The target is an anti-sigma factor antagonist from Streptomyces.

Target sequence: MHSRSGKASPGIEVDTRGDRAVVRPYGEMDVARAEAFRQAVFEALAGEPRVTDVVVDLQHLAFCDSSGLNVLLNARTAVAATGQNLYLAAPREQFLRLLELTGSQDLFTIEPAPPF

Starting minibinder sequence: MSEEIKEKLKKRLKRFKKLFKKVFDKGDKKYEAFIEEADEIVKYYAKKSNEDAEERLEKDFQNLFEVLIQVKKLKKKLK

The predicted pose of the binder on its target:
Amino acid sequence: MHSRSGKASPGIEVDTRGDRAVVRPYGEMDVARAEAFRQAVFEALAGEPRVTDVVVDLQHLAFCDSSGLNVLLNARTAVAATGQNLYLAAPREQFLRLLELTGSQDLFTIEPAPPF
Amino acid sequence: MSEEIKEKLKKRLKRFKKLFKKVFDKGDKKYEAFIEEADEIVKYYAKKSNEDAEERLEKDFQNLFEVLIQVKKLKKKLK
């Protein structure tokens, strides 16, 4: 049984409890941080034992550009292939505008409150 | 120290806005939303005021086009 809490990289926390992993970025997600974000999300998806749900907790993310959104769209494609679930939790207004700009708001399951 | 960087980013934004207009119909709400968000992204990279800001903005705009294509494909599957 793997239950862990910690940092995947500076400003990104990962907290795995049971069948659910929470990836929690802080601050600003930009081109310079996108690869670290991708690794955190995809390592959560690929973990052993395999989780059912990955939740990306956006409550602390003050800014996100298209590179961060691209990570999440690729993660959505990945969970469709594996049967896992991807949730976005507590997105802030700037992120919601990015979803509207790209027409991607309907592609994600969005929860208004953070998972824990 | 960031005034030269801001001007370079503003020129990049102008070029990108022209390309984006070719994708959307006149008066499209998505174009207006893009303009508002693109300005915010430019402001973000202008605040960073580093040598890589122009290159990173250009990469982010390239990612934006990839995102738009990906979203079109995904929405086709949902219909």

All structures and binding changes here come from a computational model that assesses predicted interfaces, not from measurement.

## Design 1

Binder Glu36 only grazes target Arg97, as binder Lys48 does target Asp30. Do the replacements Glu36Tyr and Lys48Glu leave binding intact?

Result: Yes, predicted binding is essentially untouched. Tyr36 rests against target Arg97 and Glu48 makes no lasting contact, with no net benefit. The starting sequence remains the current lead.

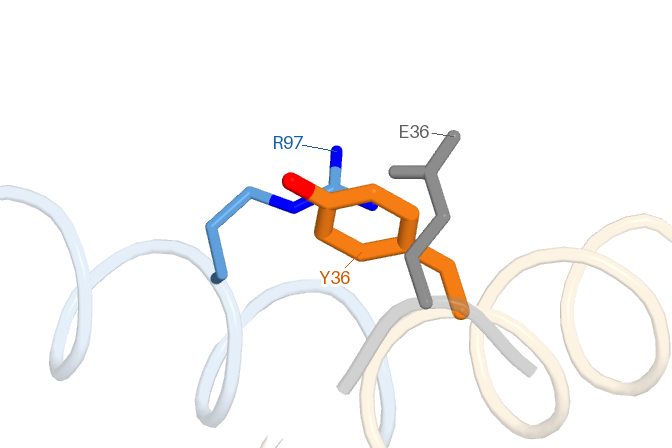
Glu36Tyr beside target Arg97, with the old side chain in gray, the new one in orange and the target in blue. Here and below, any dashes link polar atoms that lie close in one sampled model; a bond that most other predictions lack is treated as absent in the text.

## Design 2

Binder Arg56, on helix 3, lies against target Val31. Is binding preserved in the Arg56Tyr variant?

Result: Preserved and improved, the model predicts. Tyr56 covers target Ala32 as well as Val31, and its ring probably suits this nonpolar patch better than a charged side chain does. This becomes the current lead.

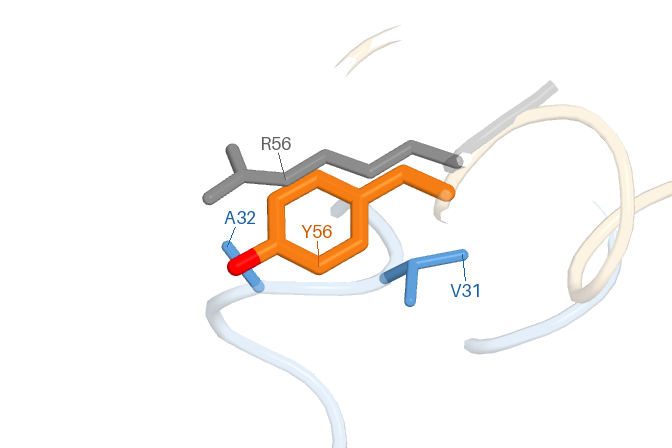
Arg56Tyr with target Val31 and Ala32.

## Design 3

Binder Asp60 hydrogen-bonds to target Ser66 and Ser67 and touches Val31 and Asp65, while binder Gln70 meets target Leu73. Do Asp60Ala and Gln70Tyr improve complementarity at the interface?

Result: Yes, predicted binding improves, and both replacements are carried forward. Ala60 keeps only a backbone hydrogen bond to target Ser66, and Tyr70 stays on target Leu73. Relieving repulsion from target Asp65 may outweigh the lost bonds, though the tyrosine could also contribute.

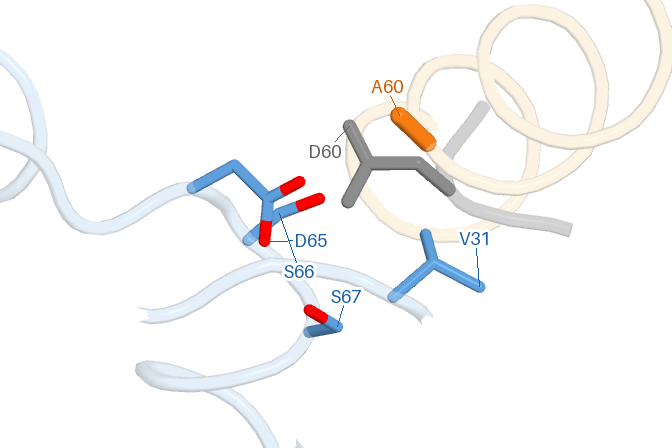
Asp60Ala with target Val31, Asp65, Ser66 and Ser67.

## Design 4

Binder Glu37, on helix 2, hydrogen-bonds to target Gln94 and leans on Leu98 and Leu101. Binder Tyr70 contacts target Leu73. Do Glu37Asp and Tyr70Leu leave binding intact?

Result: No, they severely impair predicted binding. Leu70 still meets target Leu73, but Asp37 falls out of steady contact, probably because it is one carbon shorter. Losing the ring at binder position 70 may add to the cost.

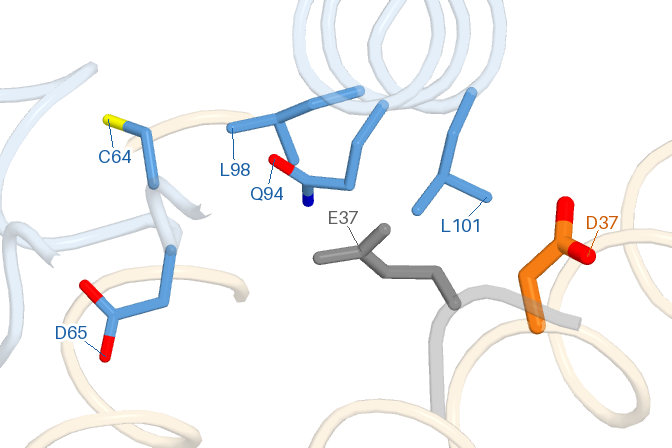
Glu37Asp with target Gln94, Leu98 and Leu101.

## Design 5

Binder Tyr45 lies on target Asp30 and hydrogen-bonds to Asp65 and the Val31 backbone. The backbone of binder Ala60 bonds to target Ser66. Is binding preserved with Tyr45His and Ala60His?

Result: No, predicted binding is greatly reduced. The model cannot place the binder reliably, so its new contacts are unknown. His45 may fall short of the tyrosine's partners, or His60 may crowd the interface.

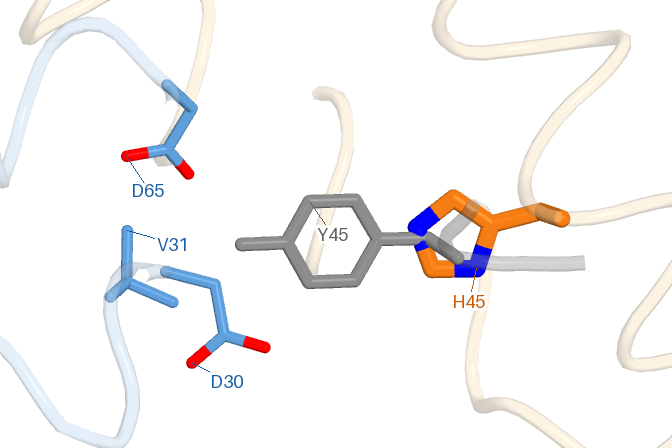
Tyr45His with target Asp30, Val31 and Asp65.

## Design 6

Binder Tyr44 sits against target Glu28, Asp30 and Phe63, hydrogen-bonding to Asp30. Binder Leu64 touches target Ser66 and Leu101. Do Tyr44Met and Leu64Arg improve complementarity?

Result: No, computed binding worsens sharply, and no dependable bound arrangement emerges. Methionine lacks the ring and hydroxyl, while arginine brings charge toward a target leucine. Either could be responsible.

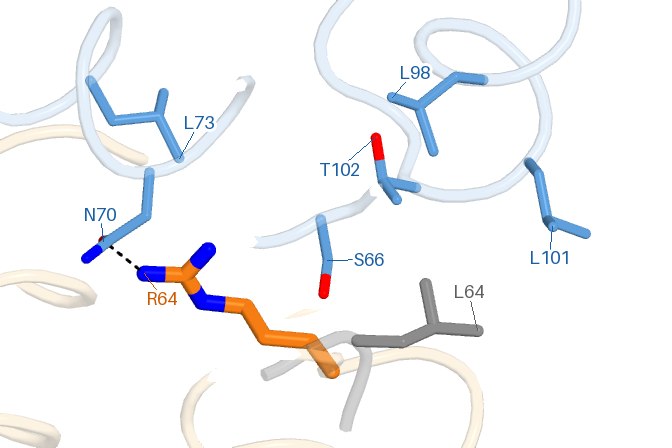
Leu64Arg with target Ser66, Leu98, Leu101 and Thr102.

## Design 7

Binder Asn63 adjoins target Ser66 and Ser67, while binder Tyr44 spans target Glu28, Asp30 and Phe63. Do Tyr44Arg and Asn63Ala leave binding intact?

Result: No, predicted binding is badly impaired, and the binder's placement becomes uncertain. Although arginine matches the nearby acids in charge, losing the ring, the asparagine's contacts or both appears to matter more.

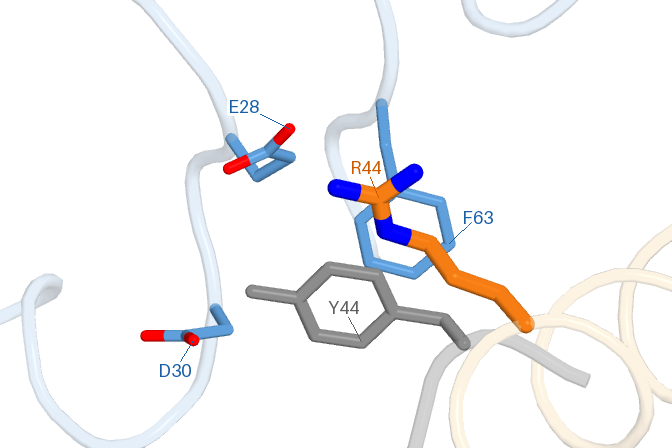
Tyr44Arg, with the variant overlaid on the earlier design's pose, near target Glu28, Asp30 and Phe63.

## Design 8

Binder Tyr45 engages target Asp30, Val31 and Asp65, and binder Tyr56 covers target Val31 and Ala32. Is binding preserved with Tyr45Val and Tyr56Trp?

Result: No, it is predicted to fall steeply. Val45 has no stable partner, and Trp56 touches target Asp30 and Ala32, leaving Val31. The missing Tyr45 hydrogen bonds are a plausible cause, though the two replacements cannot be separated.

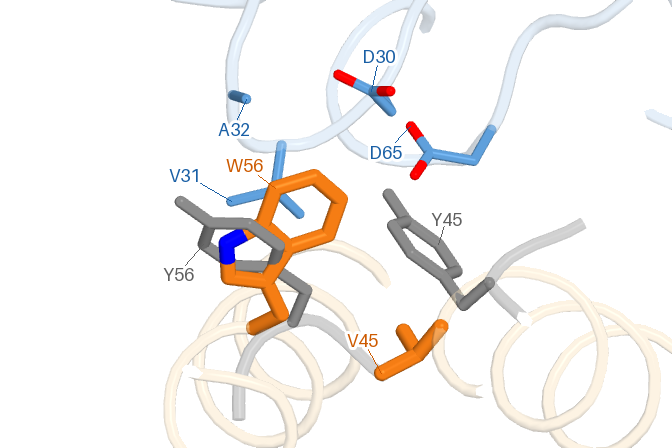
Tyr56Trp and Tyr45Val with target Asp30, Val31, Ala32 and Asp65.

## Design 9

Binder Leu64 contacts target Ser66 and Leu101, and binder Leu74 contacts target Leu107. Do Leu64Phe and Leu74Phe improve complementarity?

Result: No, predicted binding is about the same, and the current lead stands. Phe64 adds target Thr102 but loses its backbone bond to Ser66, while Phe74 adds target Arg76. Elsewhere, hydrogen bonds form as nonpolar contacts disappear, so gains and losses may cancel.

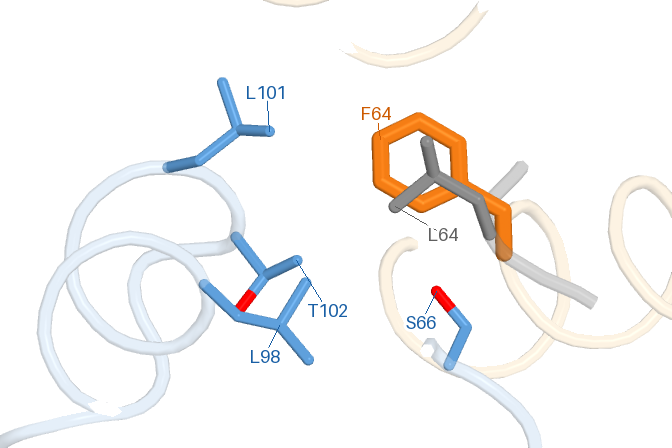
Leu64Phe with target Ser66, Leu98, Leu101 and Thr102.

## Design 10

Binder Leu68 nestles against target Leu101 and Thr102. Does Leu68Ile leave binding intact?

Result: No, it impairs modelled binding. Ile68 retains target Thr102, but both it and binder Ala33 lose target Leu101. Branching closer to the backbone seems to fit less well, even with the side chain's size unchanged.

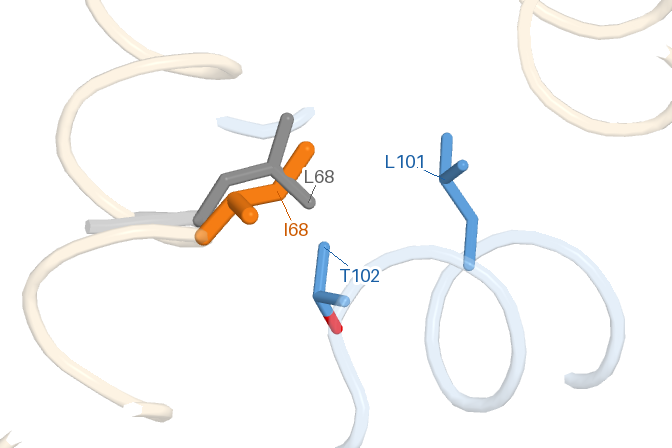
Leu68Ile with target Leu101 and Thr102.

## Design 11

Binder Glu36 skims target Arg97, and binder Tyr44 hydrogen-bonds to target Asp30 beside Glu28 and Phe63. Is binding preserved with Glu36Tyr and Tyr44Trp?

Result: No, predicted binding is reduced. Tyr36 meets target Arg97, while Trp44 keeps target Glu28 and Phe63 but loses Asp30. Since Glu36Tyr is tolerated in Design 1, the missing Tyr44 hydroxyl is the likelier cause.

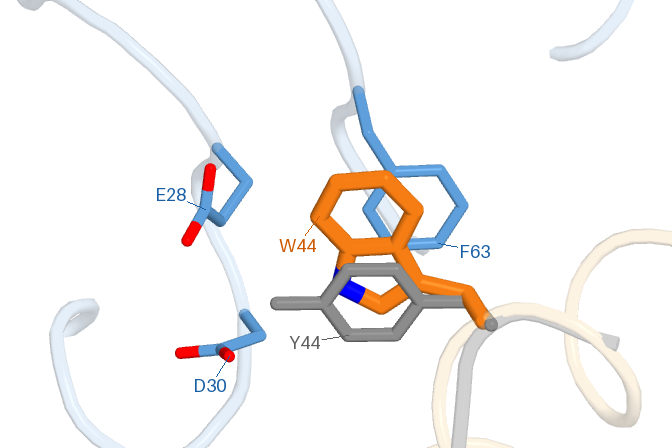
Tyr44Trp with target Glu28, Asp30 and Phe63.

## Design 12

Binder Tyr44 rests on target Glu28, Asp30 and Phe63, and binder Lys48 just reaches that same Asp30. Do Tyr44Pro and Lys48Asp improve complementarity?

Result: No, predicted binding is far worse, and the model finds no convincing complex. Proline removes the aromatic ring and may distort helix 2, while aspartate probably repels the acidic target loop.

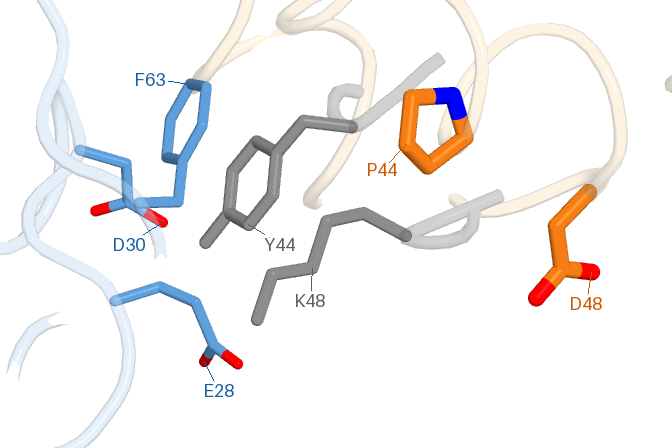
Tyr44Pro and Lys48Asp, with the variant overlaid on the earlier design's pose, near target Glu28, Asp30 and Phe63.

## Design 13

Binder Lys30 hydrogen-bonds to the backbone of target Leu101, and binder Glu37 contacts target Gln94, Leu98 and Leu101. Do Lys30Glu and Glu37Arg leave binding intact?

Result: No, they weaken computed binding. Glu30 disengages, and Arg37 keeps only target Leu98. Binder Leu64 and Leu68 also lose target Leu101, suggesting that one or both charge reversals disturb the fit around it.

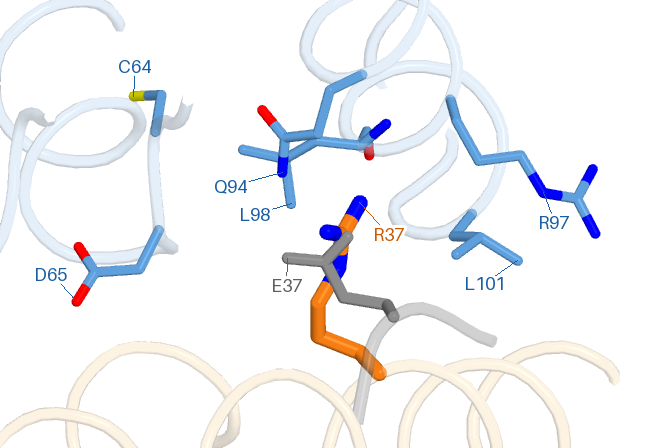
Glu37Arg with target Gln94, Arg97, Leu98 and Leu101.

## Design 14

Binder Ala33 touches target Leu101, and binder Leu74 touches target Leu107. Is binding preserved with Ala33Lys and Leu74Asp?

Result: Preserved and improved in the prediction, making this the current lead. Both positions keep their partners, and Asp74 adds a salt bridge to target Arg76. Binder Lys48 also pairs with target Glu28, although binder Leu64 and Leu68 lose contacts. Charge pairing may explain the gain, but neither replacement is tested alone.

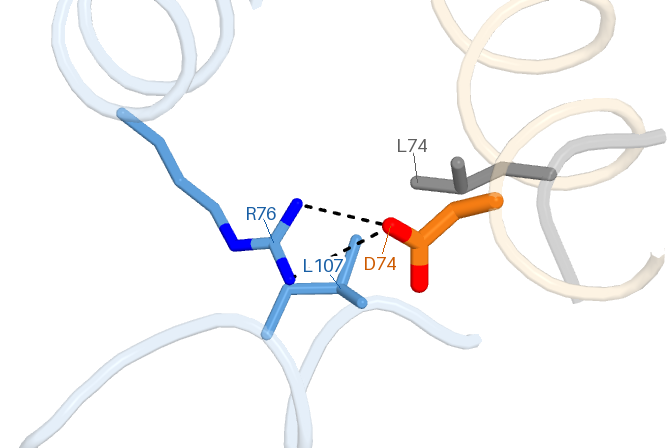
Leu74Asp with target Arg76 and Leu107.

## Design 15

Binder Tyr44 still lies against target Glu28 and Phe63 and bonds to Asp30. Does Tyr44Arg alone improve complementarity?

Result: No, predicted binding worsens greatly. Arg44 forms a salt bridge with target Glu28 and keeps Phe63 but loses Asp30, and binder Lys33 and Glu36 lose contacts too. A favorable charge apparently cannot substitute for tyrosine's shape and hydrogen bond.

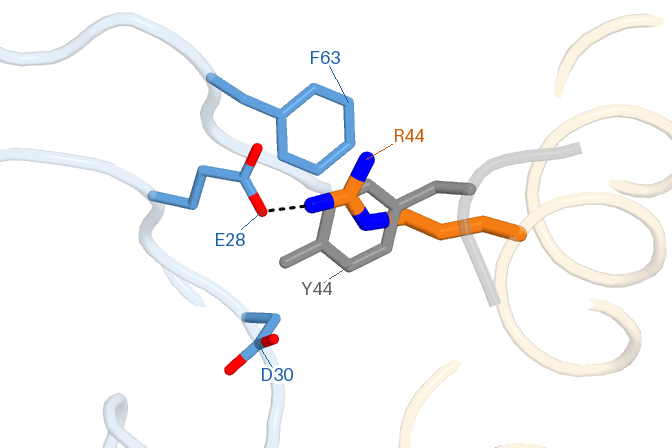
Tyr44Arg with target Glu28, Asp30 and Phe63.

## Design 16

Binder Phe34 presses on target Thr102, while binder Ile41 lightly brushes target Asp65 and Ser66. Do Phe34Asp and Ile41Val leave binding intact?

Result: No, they impair predicted binding. Asp34 hardly reaches target Leu101 and Thr102, and Val41 has no persistent contact. The smaller side chains probably leave gaps, and aspartate puts charge near a largely nonpolar surface.

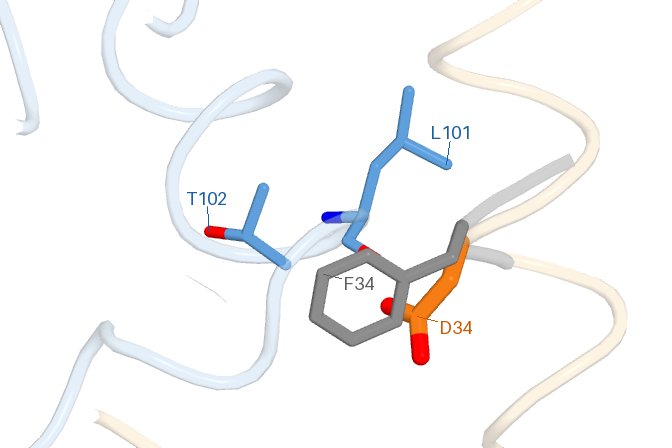
Phe34Asp with target Leu101 and Thr102.

## Design 17

Binder Ala60 makes only its backbone hydrogen bond to target Ser66. Is binding preserved in the Ala60Val variant?

Result: No, it is expected to decline. Val60 keeps that bond and adds target Val31 and Asp65, yet binder Phe34 and Glu36 lose their contacts as others form. Extra bulk here may shift how the binder sits.

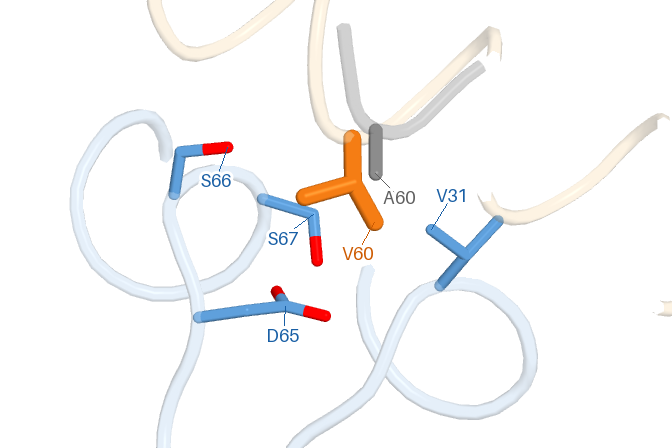
Ala60Val with target Val31, Asp65, Ser66 and Ser67.

## Design 18

Binder Glu66 hydrogen-bonds to target Asn70. Does Glu66Thr improve complementarity?

Result: No, modelled binding is essentially unchanged, and the current lead is kept. Thr66 touches target Asn70 without the hydrogen bond, suggesting that the bond adds little or that close contact compensates.

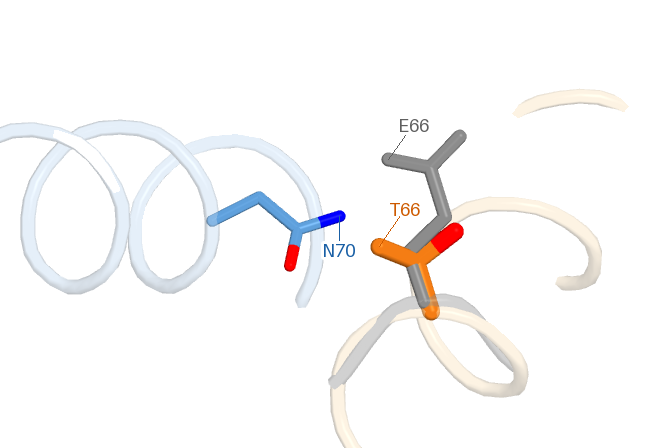
Glu66Thr with target Asn70.

## Design 19

Binder Ile41 makes marginal contact with target Asp65 and Ser66, and binder Ser49 has no regular partner on the target. Do Ile41Leu and Ser49Tyr leave binding intact?

Result: Yes, and they improve predicted binding, so both are kept. Leu41 settles against target Asp65, and Tyr49 lies on target Asp30 and hydrogen-bonds to it. Binder Lys48 also gains a salt bridge to that aspartate. Together, the replacements probably cover the acidic loops more fully.

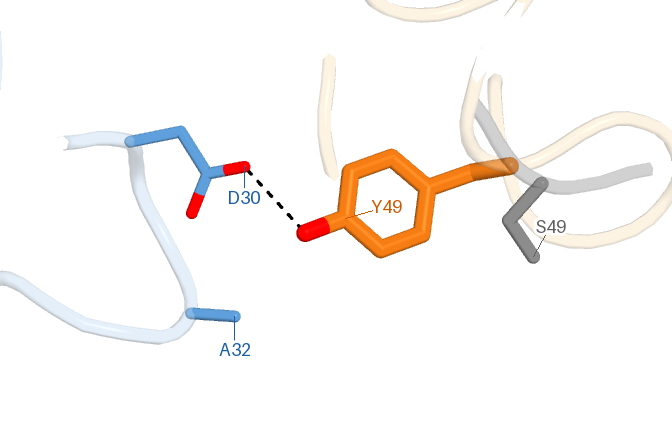
Ser49Tyr with target Asp30 and Ala32.

## What the target wants

Design 19 is the best overall and is predicted to bind far better than the start. It carries Ala33Lys, Ile41Leu, Ser49Tyr, Arg56Tyr, Asp60Ala, Gln70Tyr and Leu74Asp.

Final sequence: MSEEIKEKLKKRLKRFKKLFKKVFDKGDKKYEKFIEEADELVKYYAKKYNEDAEEYLEKAFQNLFEVLIYVKKDKKKLK

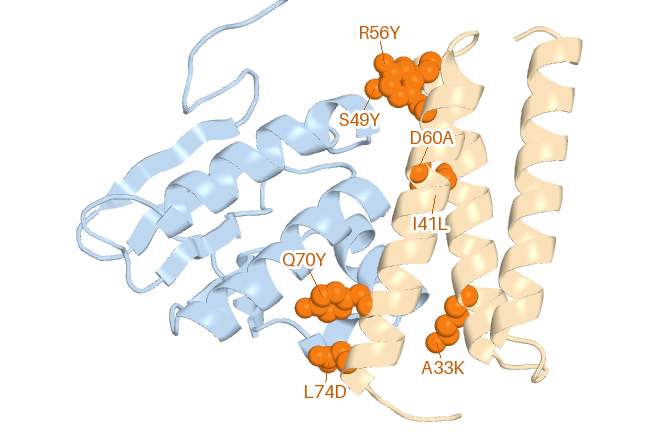
The final complex, with the target in pale blue, the binder in pale orange and side chains that differ from the start as orange spheres.

At the target's acidic loops, around Glu28, Asp30 and Asp65, the predictions favor binder tyrosines at 44, 45 and 49, each combining ring contact with hydrogen bonding, supported by Leu41 and Lys48. The evidence is firmest for Tyr44. Another tyrosine, at binder position 56, suits target Val31 and Ala32, and binder position 60 does best with small, uncharged alanine.

Along the target's helices, the favored binder places Phe34, Val67, Tyr70 and the long side chain of Glu37 against the surface formed by target Leu73, Leu98, Leu101 and Thr102. Binder Asn63 and the backbones at 60 and 64 supply hydrogen bonds around target Ser66, while binder Glu36 and Asp74 pair with target Arg97 and Arg76. Binder position 66 appears more forgiving.

The predictions argue against arginine at binder position 44, valine at 60 and isoleucine at 68, each tested alone. Paired replacements also caution against giving up tyrosine at 44 or 45, shortening Glu37 or reversing its charge, and putting charge at 34 or 64.